The problem posed by this site is that grease and charge sit side by side. The target is a PadR family transcriptional regulator from Bacillota, a family of DNA-binding proteins. The surface in question is built mostly from helices, with apolar side chains lying among lysines, arginines and glutamates. A binder has to cover the apolar part while giving the charged groups acceptable partners. The binder here is an antibody Fv, and residues are counted sequentially along each chain. The structures and the changes in binding described below were all computed; none was measured.

Target sequence: MDGQMKKGVLELCILHEVAKKETYGYEILNTIGGVFPGMDRSTVYGVLRRLNADGSTEARMGSGESGGPQRRYYRITESGRAALRELTAEWNAILGAVRKLGIER

Starting Fv, VH and VL: VH: EVKLVESGGGLVQPGGSLKLSCATSGFTVYNHKMYWVRQNSEKRLEWVAFILAGENIKFYADIVKGRFTISRDNAKNTLYLQMSRLKSEDTAMYYCTRIVKFPLSFLIYSYALADWGQGTLVTVSA VL: DIQMTQTTSSLSASLGDRVTISCRASQDIDNYLNWYQQKPDGTVKLLIFYASNLHSGVPSRFSGSGSGTDYSLTISNLEQEDIATYFCQQDYSRSWTFGGGTKLEIL

In silico complex, binder last:
Amino acid sequence: MDGQMKKGVLELCILHEVAKKETYGYEILNTIGGVFPGMDRSTVYGVLRRLNADGSTEARMGSGESGGPQRRYYRITESGRAALRELTAEWNAILGAVRKLGIER
Amino acid sequence: EVKLVESGGGLVQPGGSLKLSCATSGFTVYNHKMYWVRQNSEKRLEWVAFILAGENIKFYADIVKGRFTISRDNAKNTLYLQMSRLKSEDTAMYYCTRIVKFPLSFLIYSYALADWGQGTLVTVSA
Amino acid sequence: DIQMTQTTSSLSASLGDRVTISCRASQDIDNYLNWYQQKPDGTVKLLIFYASNLHSGVPSRFSGSGSGTDYSLTISNLEQEDIATYFCQQDYSRSWTFGGGTKLEIL
């Protein structure tokens, strides 16, 4: 999978994960690494950085409920939910098209 | 053919109000991200406000927040910028623009201001 | 905000020349950089998107290059119609910012 295609899939996946709950970068890295073995760490953080810069997420500093180390937490914004809806719709349109051609089997 | 025509500019005193209109044709305004961009007397371009495609989600530059409101009338295919409490720093040529989404790769896009109107001049002067 | 700097505000060249206009971002913008042409009458059009992609209808004598913080617009074989001011603009962040512009004059 070429590097640009990985970024598009990552944007969808990261927005989806941040929409579930407020989370931090290392947790996202672990989740993405478990699904996409060999995914480059710098690529994941690059996507996180861009999503924060373009306003799809907001960041805050905080610690866990039990007072662990300070971490940068991300939560999805209203703009981010709109982007997630758009990316999800495009993903589903592609899945629908390839299913009509019978590619899934 | 895509066309954007701004109107409603003019001379106004500080503290005054104006409503700019952007009549569009050749596309459905609801289906596109729409921007107001301004160019001041020093020829610097700066964004003012934008509204998302298919959503009533709006964003404003910090220097106009609370004073300007972007909106659209989908039946008239028209974008608006309501300006209030105008300051001399708001003096500029105001452009209505359409953001076009460019596919780069699977699920990856870039965005640019592909379509511009001719602009409407707002002058805020005592 | 990401600052976009075009250090050359004015540039003179002859018909048929090749010119390069520079644009620097205050941080890495990952090729999310667009170029616009503003004619003397105020008409603005898109030339280049995503650092190097030529917009539909733009002559092939225009090209864009660069990465990271440093970007360039190159115009080869200058023509009279290329008299304009050229602006770079980043779409990396939500607060889209423009360079100060480079005015091109033909001798």
């Amino acid at each position: 999978m070429d590097g640009q295609m990985k970024k598009g899939v990552l944007e969808l996946c990261i927005l989806h994960e941040v929409a579930k709950k407020e989370t931090y970068g290392y947790e996202i890295l672990n989740t993405i690494g478990g699904v996409f073995p060999g995914m480059d760490r710098s690529t994941v953080y690059g996507v996180l950085r861009r999503l924060n810069a373009d306003g799809s997420t907001e960041a805050r500093m905080g610690s866990g409920e039990s007072g662990g180390p300070q971490r940068r937490y991300y939560r999805i914004t209203e703009s981010g939910r709109a982007a997630l809806r758009e990316l999800t719709a495009e993903w589903n349109a592609i899945l629908g098209a390839v299913r009509k051609l019978g590619i899934e089997r | 053919e895509v066309k954007l025509v701004e109107s409603g500019g003019g001379l106004v005193q500080p503290g005054g109000s104006l409503k700019l209109s952007c009549a569009t044709s050749g596309f459905t305004v609801y289906n596109h991200k729409m921007y107001w961009v301004r160019q001041n007397s020093e020829k610097r371009l700066e964004w003012v406000a934008f509204i998302l495609a298919g959503e009533n989600i709006k964003f404003y530059a910090d220097i106009v927040k609370g004073r300007f409101t972007i909106s659209r009338d989908n039946a008239k295919n028209t974008l608006y910028l309501q300006m209030s409490r105008l300051k001399s720093e708001d003096t500029a040529m105001y452009y209505c623009t359409r953001i076009v989404k460019f596919p780069l790769s699977f699920l990856i896009y870039s965005y640019a201001l592909a379509d511009w109107g001719q602009g409407t001049l707002v002058t805020v002067s005592a | 905000d990401i600052q976009m700097t075009q250090t050359t505000s004015s540039l003179s060249a002859s018909l048929g020349d090749r010119v390069t206009i520079s644009c620097r971002a205050s941080q890495d913008i990952d090729n999310y950089l667009n170029w616009y042409q503003q004619k003397p009458d105020g008409t603005v059009k898109l030339l280049i998107f995503y650092a190097s992609n030529l917009h539909s209808g733009v002559p092939s004598r225009f090209s864009g290059s660069g990465s990271g913080t440093d970007y360039s617009l190159t115009i080869s074989n200058l023509e009279q119609e290329d008299i304009a001011t050229y602006f770079c603009q980043q779409d990396y962040s939500r607060s889209w910012t423009f360079g100060g512009g480079t005015k091109l004059e033909i001798l």

In the starting model, the third heavy-chain loop (CDR-H3) reached into the apolar patch. VH Phe106 packed on target Met5, Val9, Trp91 and Ile94, VH Leu107 on target Gly8 and Leu87, and VH Ile108 on target Lys7 and Gly8. VH Lys101 formed salt bridges with target Glu86 and Glu90, and VH Glu55 formed one with target Arg85. VL covered the other end, around target Arg50, Ala53 and Asp54, and VL Asp30 paired with target Lys7. This was the first working design.

The first variant carried Y92E in CDR-L3. VL Tyr92 packed on target Arg50 and Ala53, and its backbone hydrogen-bonded to Arg50. There was reason to expect that Y92E made binding to the target much weaker, and the working design was unchanged. No credible placement of the variant emerged, so there were no new contacts to read. Glutamate lacks tyrosine's aromatic surface, and a possible attraction to target Arg50 apparently did not compensate.

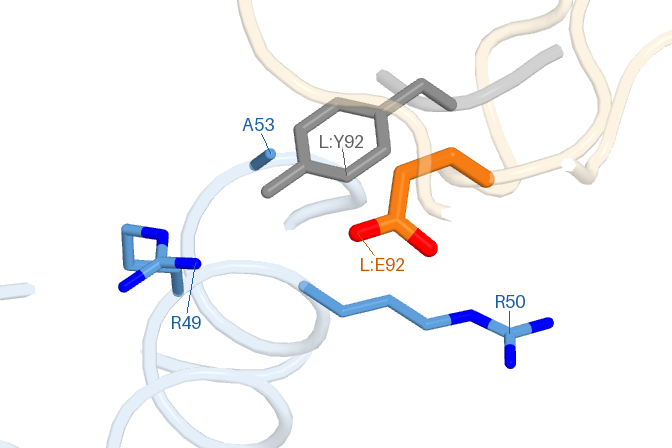
VL Y92E in close-up, with the old side chain in gray, the new one in orange and target residues Arg49, Arg50 and Ala53 in blue. These views use one predicted model apiece and draw its polar contacts as dashes; some don't hold up in repeat predictions, and the text doesn't count them.

Next came R94K, also in CDR-L3. VL Arg94 packed on target Asp54 and shared a backbone-to-backbone hydrogen bond with target Ala53. With R94K, the predicted affinity of the binder for the target stayed about where it was, and the mutation was not adopted. VL Lys94 kept both contacts and also packed on target Gly55. The survival of both original contacts may be why so little changed.

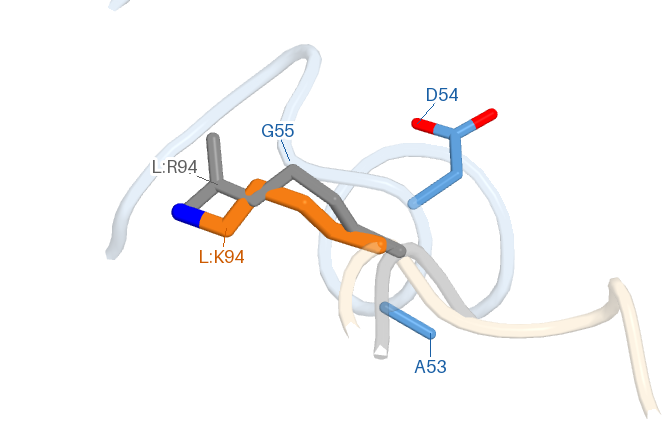
VL R94K in close-up, with target residues Ala53, Asp54 and Gly55.

L104I changed a CDR-H3 residue, VH Leu104, that had no steady contact with the target. Predicted affinity for the L104I variant went up, and it became the working design. VH Ile104 made no steady contact either, so the interface does not explain the gain. An effect on the loop's own shape is possible, but nothing in the contacts shows it.

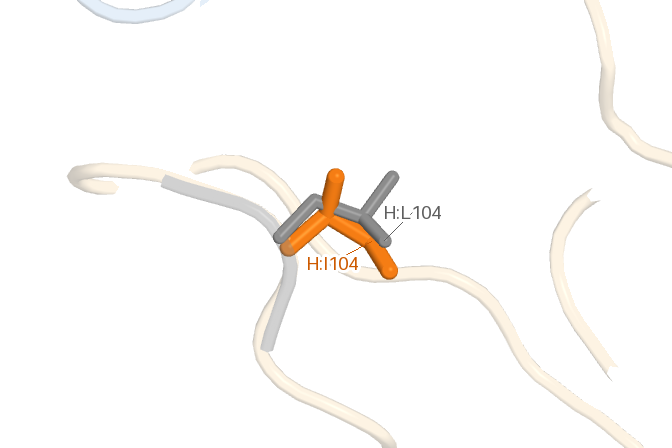
VH L104I in close-up, with no target residue near enough to be drawn.

Y32Q lay in CDR-L1, where VL Tyr32 packed on target Arg50 and hydrogen-bonded to it. After Y32Q, the binder was predicted to bind more loosely, and the working design stood. VL Gln32 made only marginal contact with Arg50. Nearby, the backbone hydrogen bonds from VL Asp91 and Tyr92 to Arg50 were lost, as was the packing of VL Ser93 on target Ala53. Glutamine is polar but has no aromatic face to lay against the arginine, a likely part of the loss.

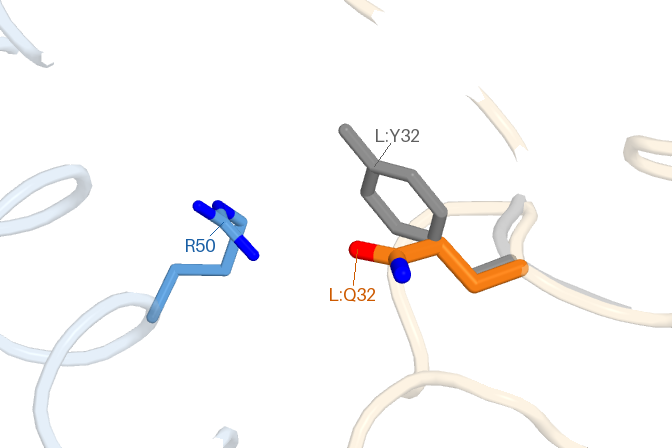
VL Y32Q in close-up, with target residue Arg50.

S93N concerned the small CDR-L3 residue VL Ser93, which packed on target Ala53. Affinity of the binder for the target following S93N, with the working design as reference, was predicted to decrease sharply, so serine stayed. The model gave no reliable position for the variant on the target, and hence no contacts to compare. Asparagine is bulkier than serine, and a shortage of room beside Ala53 is one plausible reason.

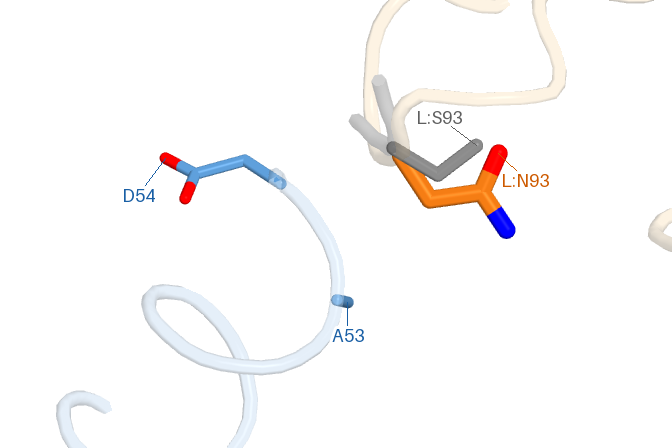
VL S93N in close-up, with target residues Ala53 and Asp54.

R94K was then tried again, this time with VH Ile104 in the background. VL Arg94 still packed on target Asp54 and still shared its backbone hydrogen bond with target Ala53. The R94K variant, set against the working design, was predicted to be a roughly equivalent binder of the target, and arginine was retained. VL Lys94 reproduced both contacts, which is consistent with the small effect.

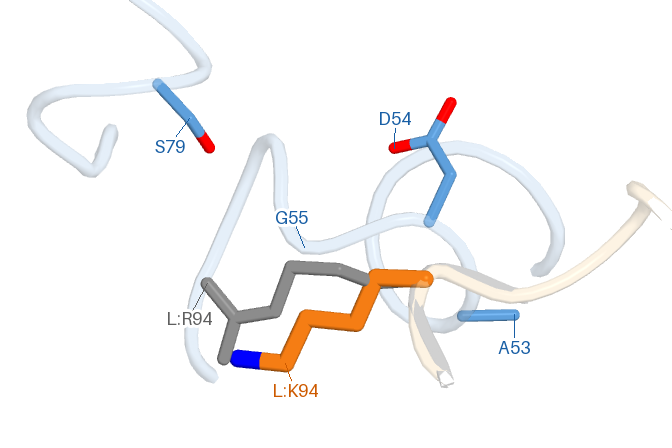
VL R94K in the VH Ile104 background, with target residues Ala53, Asp54, Gly55 and Ser79.

A four-part variant combined VH F106I/L107I with VL D91Q/Y92R. The VH pair covered the apolar patch: Phe106 on target Met5, Val9, Trp91 and Ile94, and Leu107 on target Gly8 and Leu87. In VL, the backbones of Asp91 and Tyr92 hydrogen-bonded to target Arg50, and Tyr92 also packed on Arg50 and Ala53. There was reason to expect that F106I/L107I/D91Q/Y92R made binding to the target far weaker, and none of it was carried forward. The variant had no trustworthy modelled interface. Placing an arginine at VL 92, near target Arg50, would bring like charges together, but the four mutations cannot be separated.

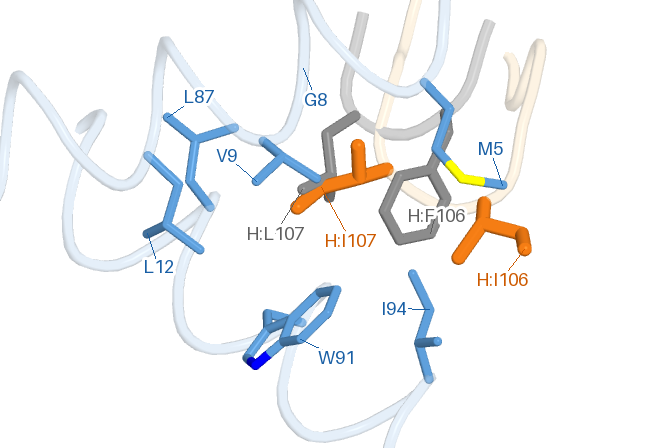
VH F106I and L107I in close-up, with target residues Met5, Gly8, Val9, Leu12, Leu87, Trp91 and Ile94.

S93V returned to VL Ser93 and its packing on target Ala53, now with an apolar replacement. With S93V, the predicted affinity of the binder for the target fell steeply, and the working design kept its serine. VL Val93 still packed on Ala53 and added target Asp54, while the backbone of VL Arg94 gained a hydrogen bond to Asp54. In exchange, VL Asp91 lost its backbone hydrogen bond to target Arg50, VL Tyr92 its packing on Ala53, and VL Arg94 its backbone pairing with Ala53. The larger side chain probably disturbed its neighbours.

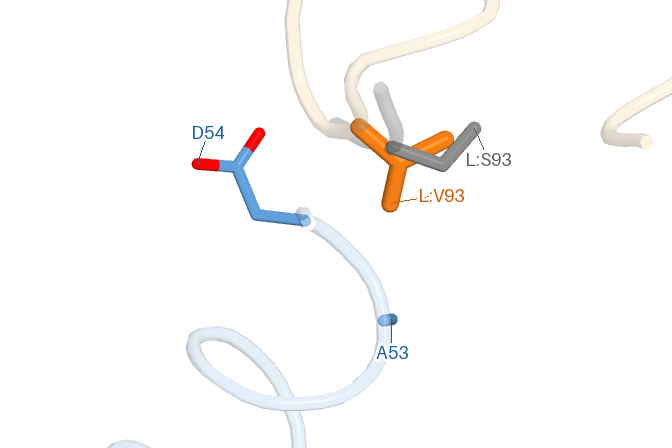
VL S93V in close-up, with target residues Ala53 and Asp54.

S105R replaced a small CDR-H3 residue, VH Ser105, which packed on target Gln4. Predicted affinity for the S105R variant went down, and the mutation was dropped. VH Arg105 found no steady contact, and the hydrogen bond from VL Tyr50 to Gln4 disappeared as well. A long, charged side chain seems a poor replacement for serine here, since it gained no partner to offset the lost packing.

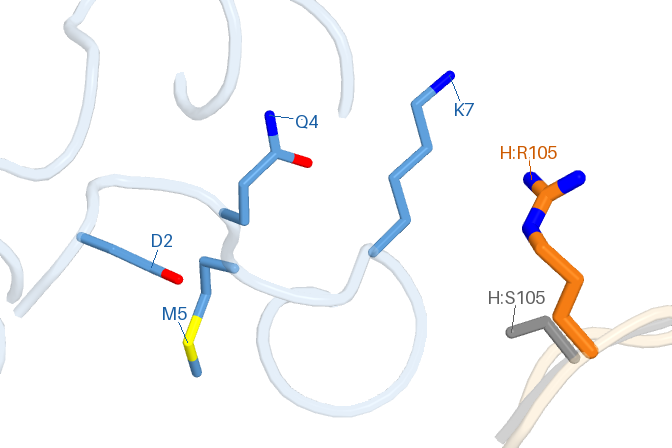
VH S105R in close-up, with target residues Asp2, Gln4, Met5 and Lys7.

I108L exchanged one apolar CDR-H3 side chain for another of the same size. VH Ile108 packed on target Lys7 and Gly8. After I108L, the binder was predicted to bind much tighter, and leucine entered the working design. VH Leu108 kept those contacts and added target Gln4, while VH Leu107 now also packed on target Leu12. The hydrogen bond from VL Tyr50 to Gln4 was lost. Leucine's different branching probably suited this surface better, with the added packing outweighing that bond.

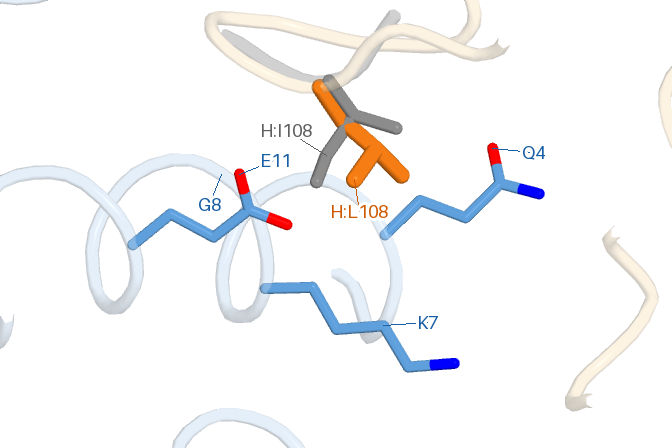
VH I108L in close-up, with target residues Gln4, Lys7, Gly8 and Glu11.

The next variant combined four VH mutations, K33R/I99A/V100E/F106L. Lys33, Ile99 and Val100 had no steady target contacts, whereas Phe106 packed on target Met5, Val9, Trp91 and Ile94. Affinity of the binder for the target following K33R/I99A/V100E/F106L, with the working design as reference, was predicted to increase, and all four were carried forward. VH Leu106 packed only on Met5, and the three other new residues still made no steady contact. VH Glu55 gained packing on target Ala82. The contacts do not account for the gain, nor can it be assigned to any one mutation.

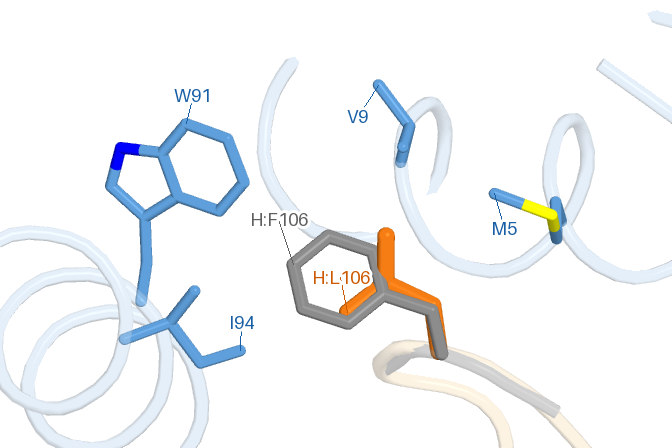
VH F106L in close-up, with target residues Met5, Val9, Trp91 and Ile94.

L108I put isoleucine back at VH 108 in this new background, where Leu108 packed on target Gln4, Lys7 and Gly8. The L108I variant, set against the working design, was predicted to be a weaker binder of the target, and leucine stayed. VH Ile108 kept Lys7 and Gly8 but lost Gln4, even though the VL Tyr50 hydrogen bond to Gln4 returned. This again suggests that leucine's shape matters here, and that its packing is worth more than that bond.

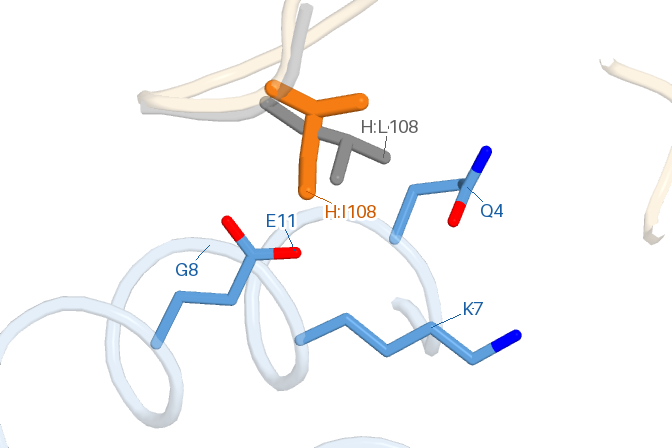
VH L108I in close-up, with target residues Gln4, Lys7, Gly8 and Glu11.

R94V tested an uncharged side chain at VL 94, where Arg94 packed on target Asp54 and paired through its backbone with target Ala53. There was reason to expect that R94V made binding to the target neither appreciably stronger nor weaker, and the working design was left alone. VL Val94 kept both contacts. The positive charge therefore seems dispensable here.

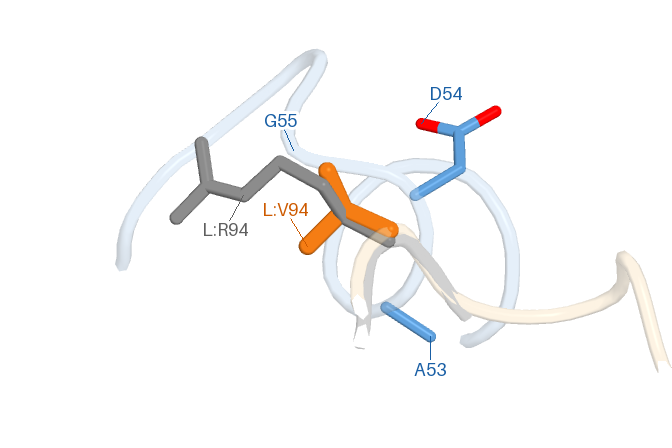
VL R94V in close-up, with target residues Ala53, Asp54 and Gly55.

Another combination joined VH I104G/L108M with VL Y92F/R94Y. VH Ile104 only grazed target Gln4, while VH Leu108 packed on Gln4, Lys7 and Gly8. VL Tyr92 and Arg94 held their usual places around target Arg50, Ala53 and Asp54. With I104G/L108M/Y92F/R94Y, the predicted affinity of the binder for the target dropped heavily, and the variant was set aside. VH Met108 kept only Gln4, and VH Leu107 lost its packing on target Glu90. VL Phe92 and Tyr94 preserved the earlier contacts and added target Arg49 and Gly55 respectively. Lost apolar packing in CDR-H3 may have contributed, but no single mutation can be blamed.

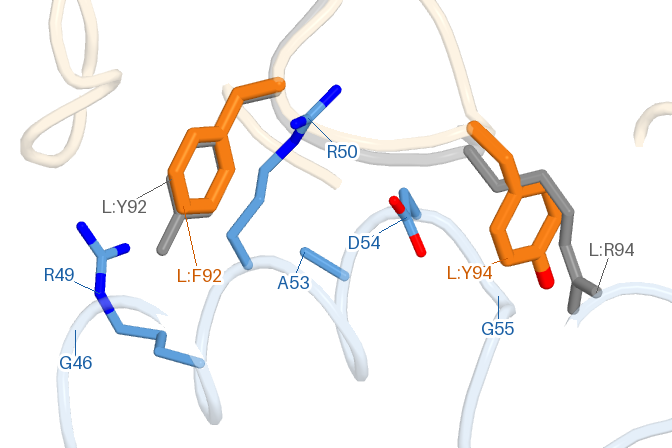
VL Y92F and R94Y in close-up, with target residues Gly46, Arg49, Arg50, Ala53, Asp54 and Gly55.

K101N/S105T/L106Q/L107E altered four CDR-H3 residues in VH. Lys101 formed a salt bridge with target Glu86. Ser105 packed on target Gln4 and its side chain hydrogen-bonded to the backbone of Met5. Leu106 packed on Met5, and Leu107 on target Gly8, Leu12, Leu87 and Glu90. Predicted affinity for the K101N/S105T/L106Q/L107E variant went down severely, and the working design remained. No dependable bound arrangement was obtained. Polar and charged side chains in place of two leucines probably suited the apolar patch badly, though the four effects cannot be untangled.

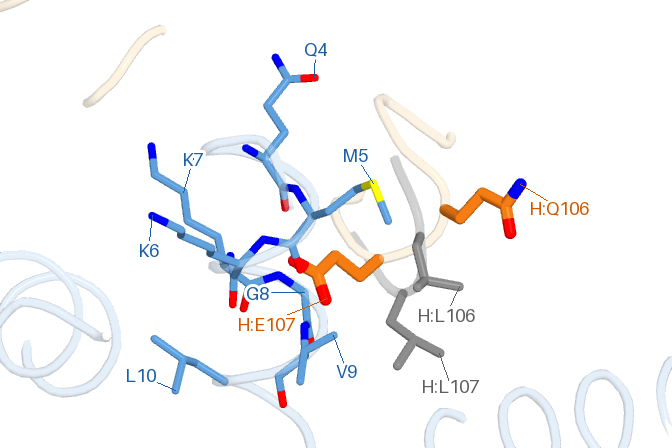
VH L106Q and L107E laid onto the earlier design's pose, with target residues Gln4, Met5, Lys6, Lys7, Gly8, Val9 and Leu10.

The best design overall was therefore the one carrying K33R, I99A, V100E, L104I, F106L and I108L in VH, with VL unchanged. It was predicted to bind far better than the start.

Best design, VH and VL: VH: EVKLVESGGGLVQPGGSLKLSCATSGFTVYNHRMYWVRQNSEKRLEWVAFILAGENIKFYADIVKGRFTISRDNAKNTLYLQMSRLKSEDTAMYYCTRAEKFPISLLLYSYALADWGQGTLVTVSA VL: DIQMTQTTSSLSASLGDRVTISCRASQDIDNYLNWYQQKPDGTVKLLIFYASNLHSGVPSRFSGSGSGTDYSLTISNLEQEDIATYFCQQDYSRSWTFGGGTKLEIL

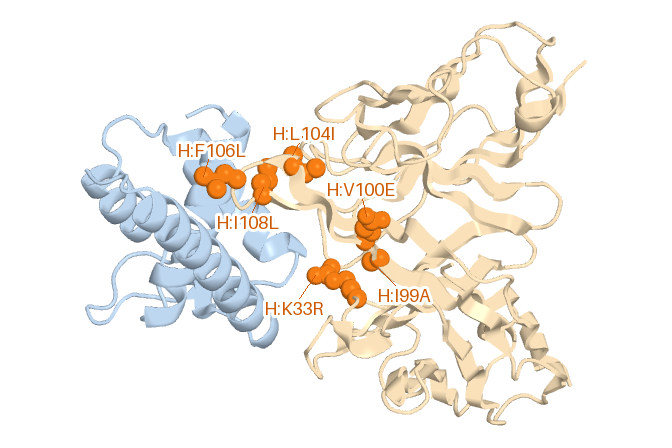
The whole complex, with the target in pale blue, the binder in pale orange and the side chains that differ from the start as orange spheres.

The predictions favor a binder that fills the apolar patch from CDR-H3 and keeps a compact, aromatic-bearing VL edge. The clearest preference is leucine over isoleucine at VH 108, against target Gln4, Lys7 and Gly8, seen in both directions. VH 107 carries much of the remaining apolar contact as leucine; isoleucine and glutamate there appeared only in losing combinations. Leucine at VH 106 belonged to an improved group, so its own value is unproven. VH 105 favors serine over arginine, and VH 104 isoleucine over leucine, the latter for reasons the contacts do not reveal.

In VL, tyrosine is favored over glutamine at 32 and over glutamate at 92, both beside target Arg50. VL 93 should stay small: asparagine and valine were each predicted to be costly. VL 94 is tolerant, accepting arginine, lysine or valine while its backbone holds target Ala53. The charge pairs of VH Lys101 with target Glu86, VH Glu55 with Arg85 and VL Asp30 with Lys7 look sensible to keep, although none was tested alone. The things to avoid are bulk at VL 93, a long charged side chain at VH 105, and loss of the aromatic ring at VL 32 or 92.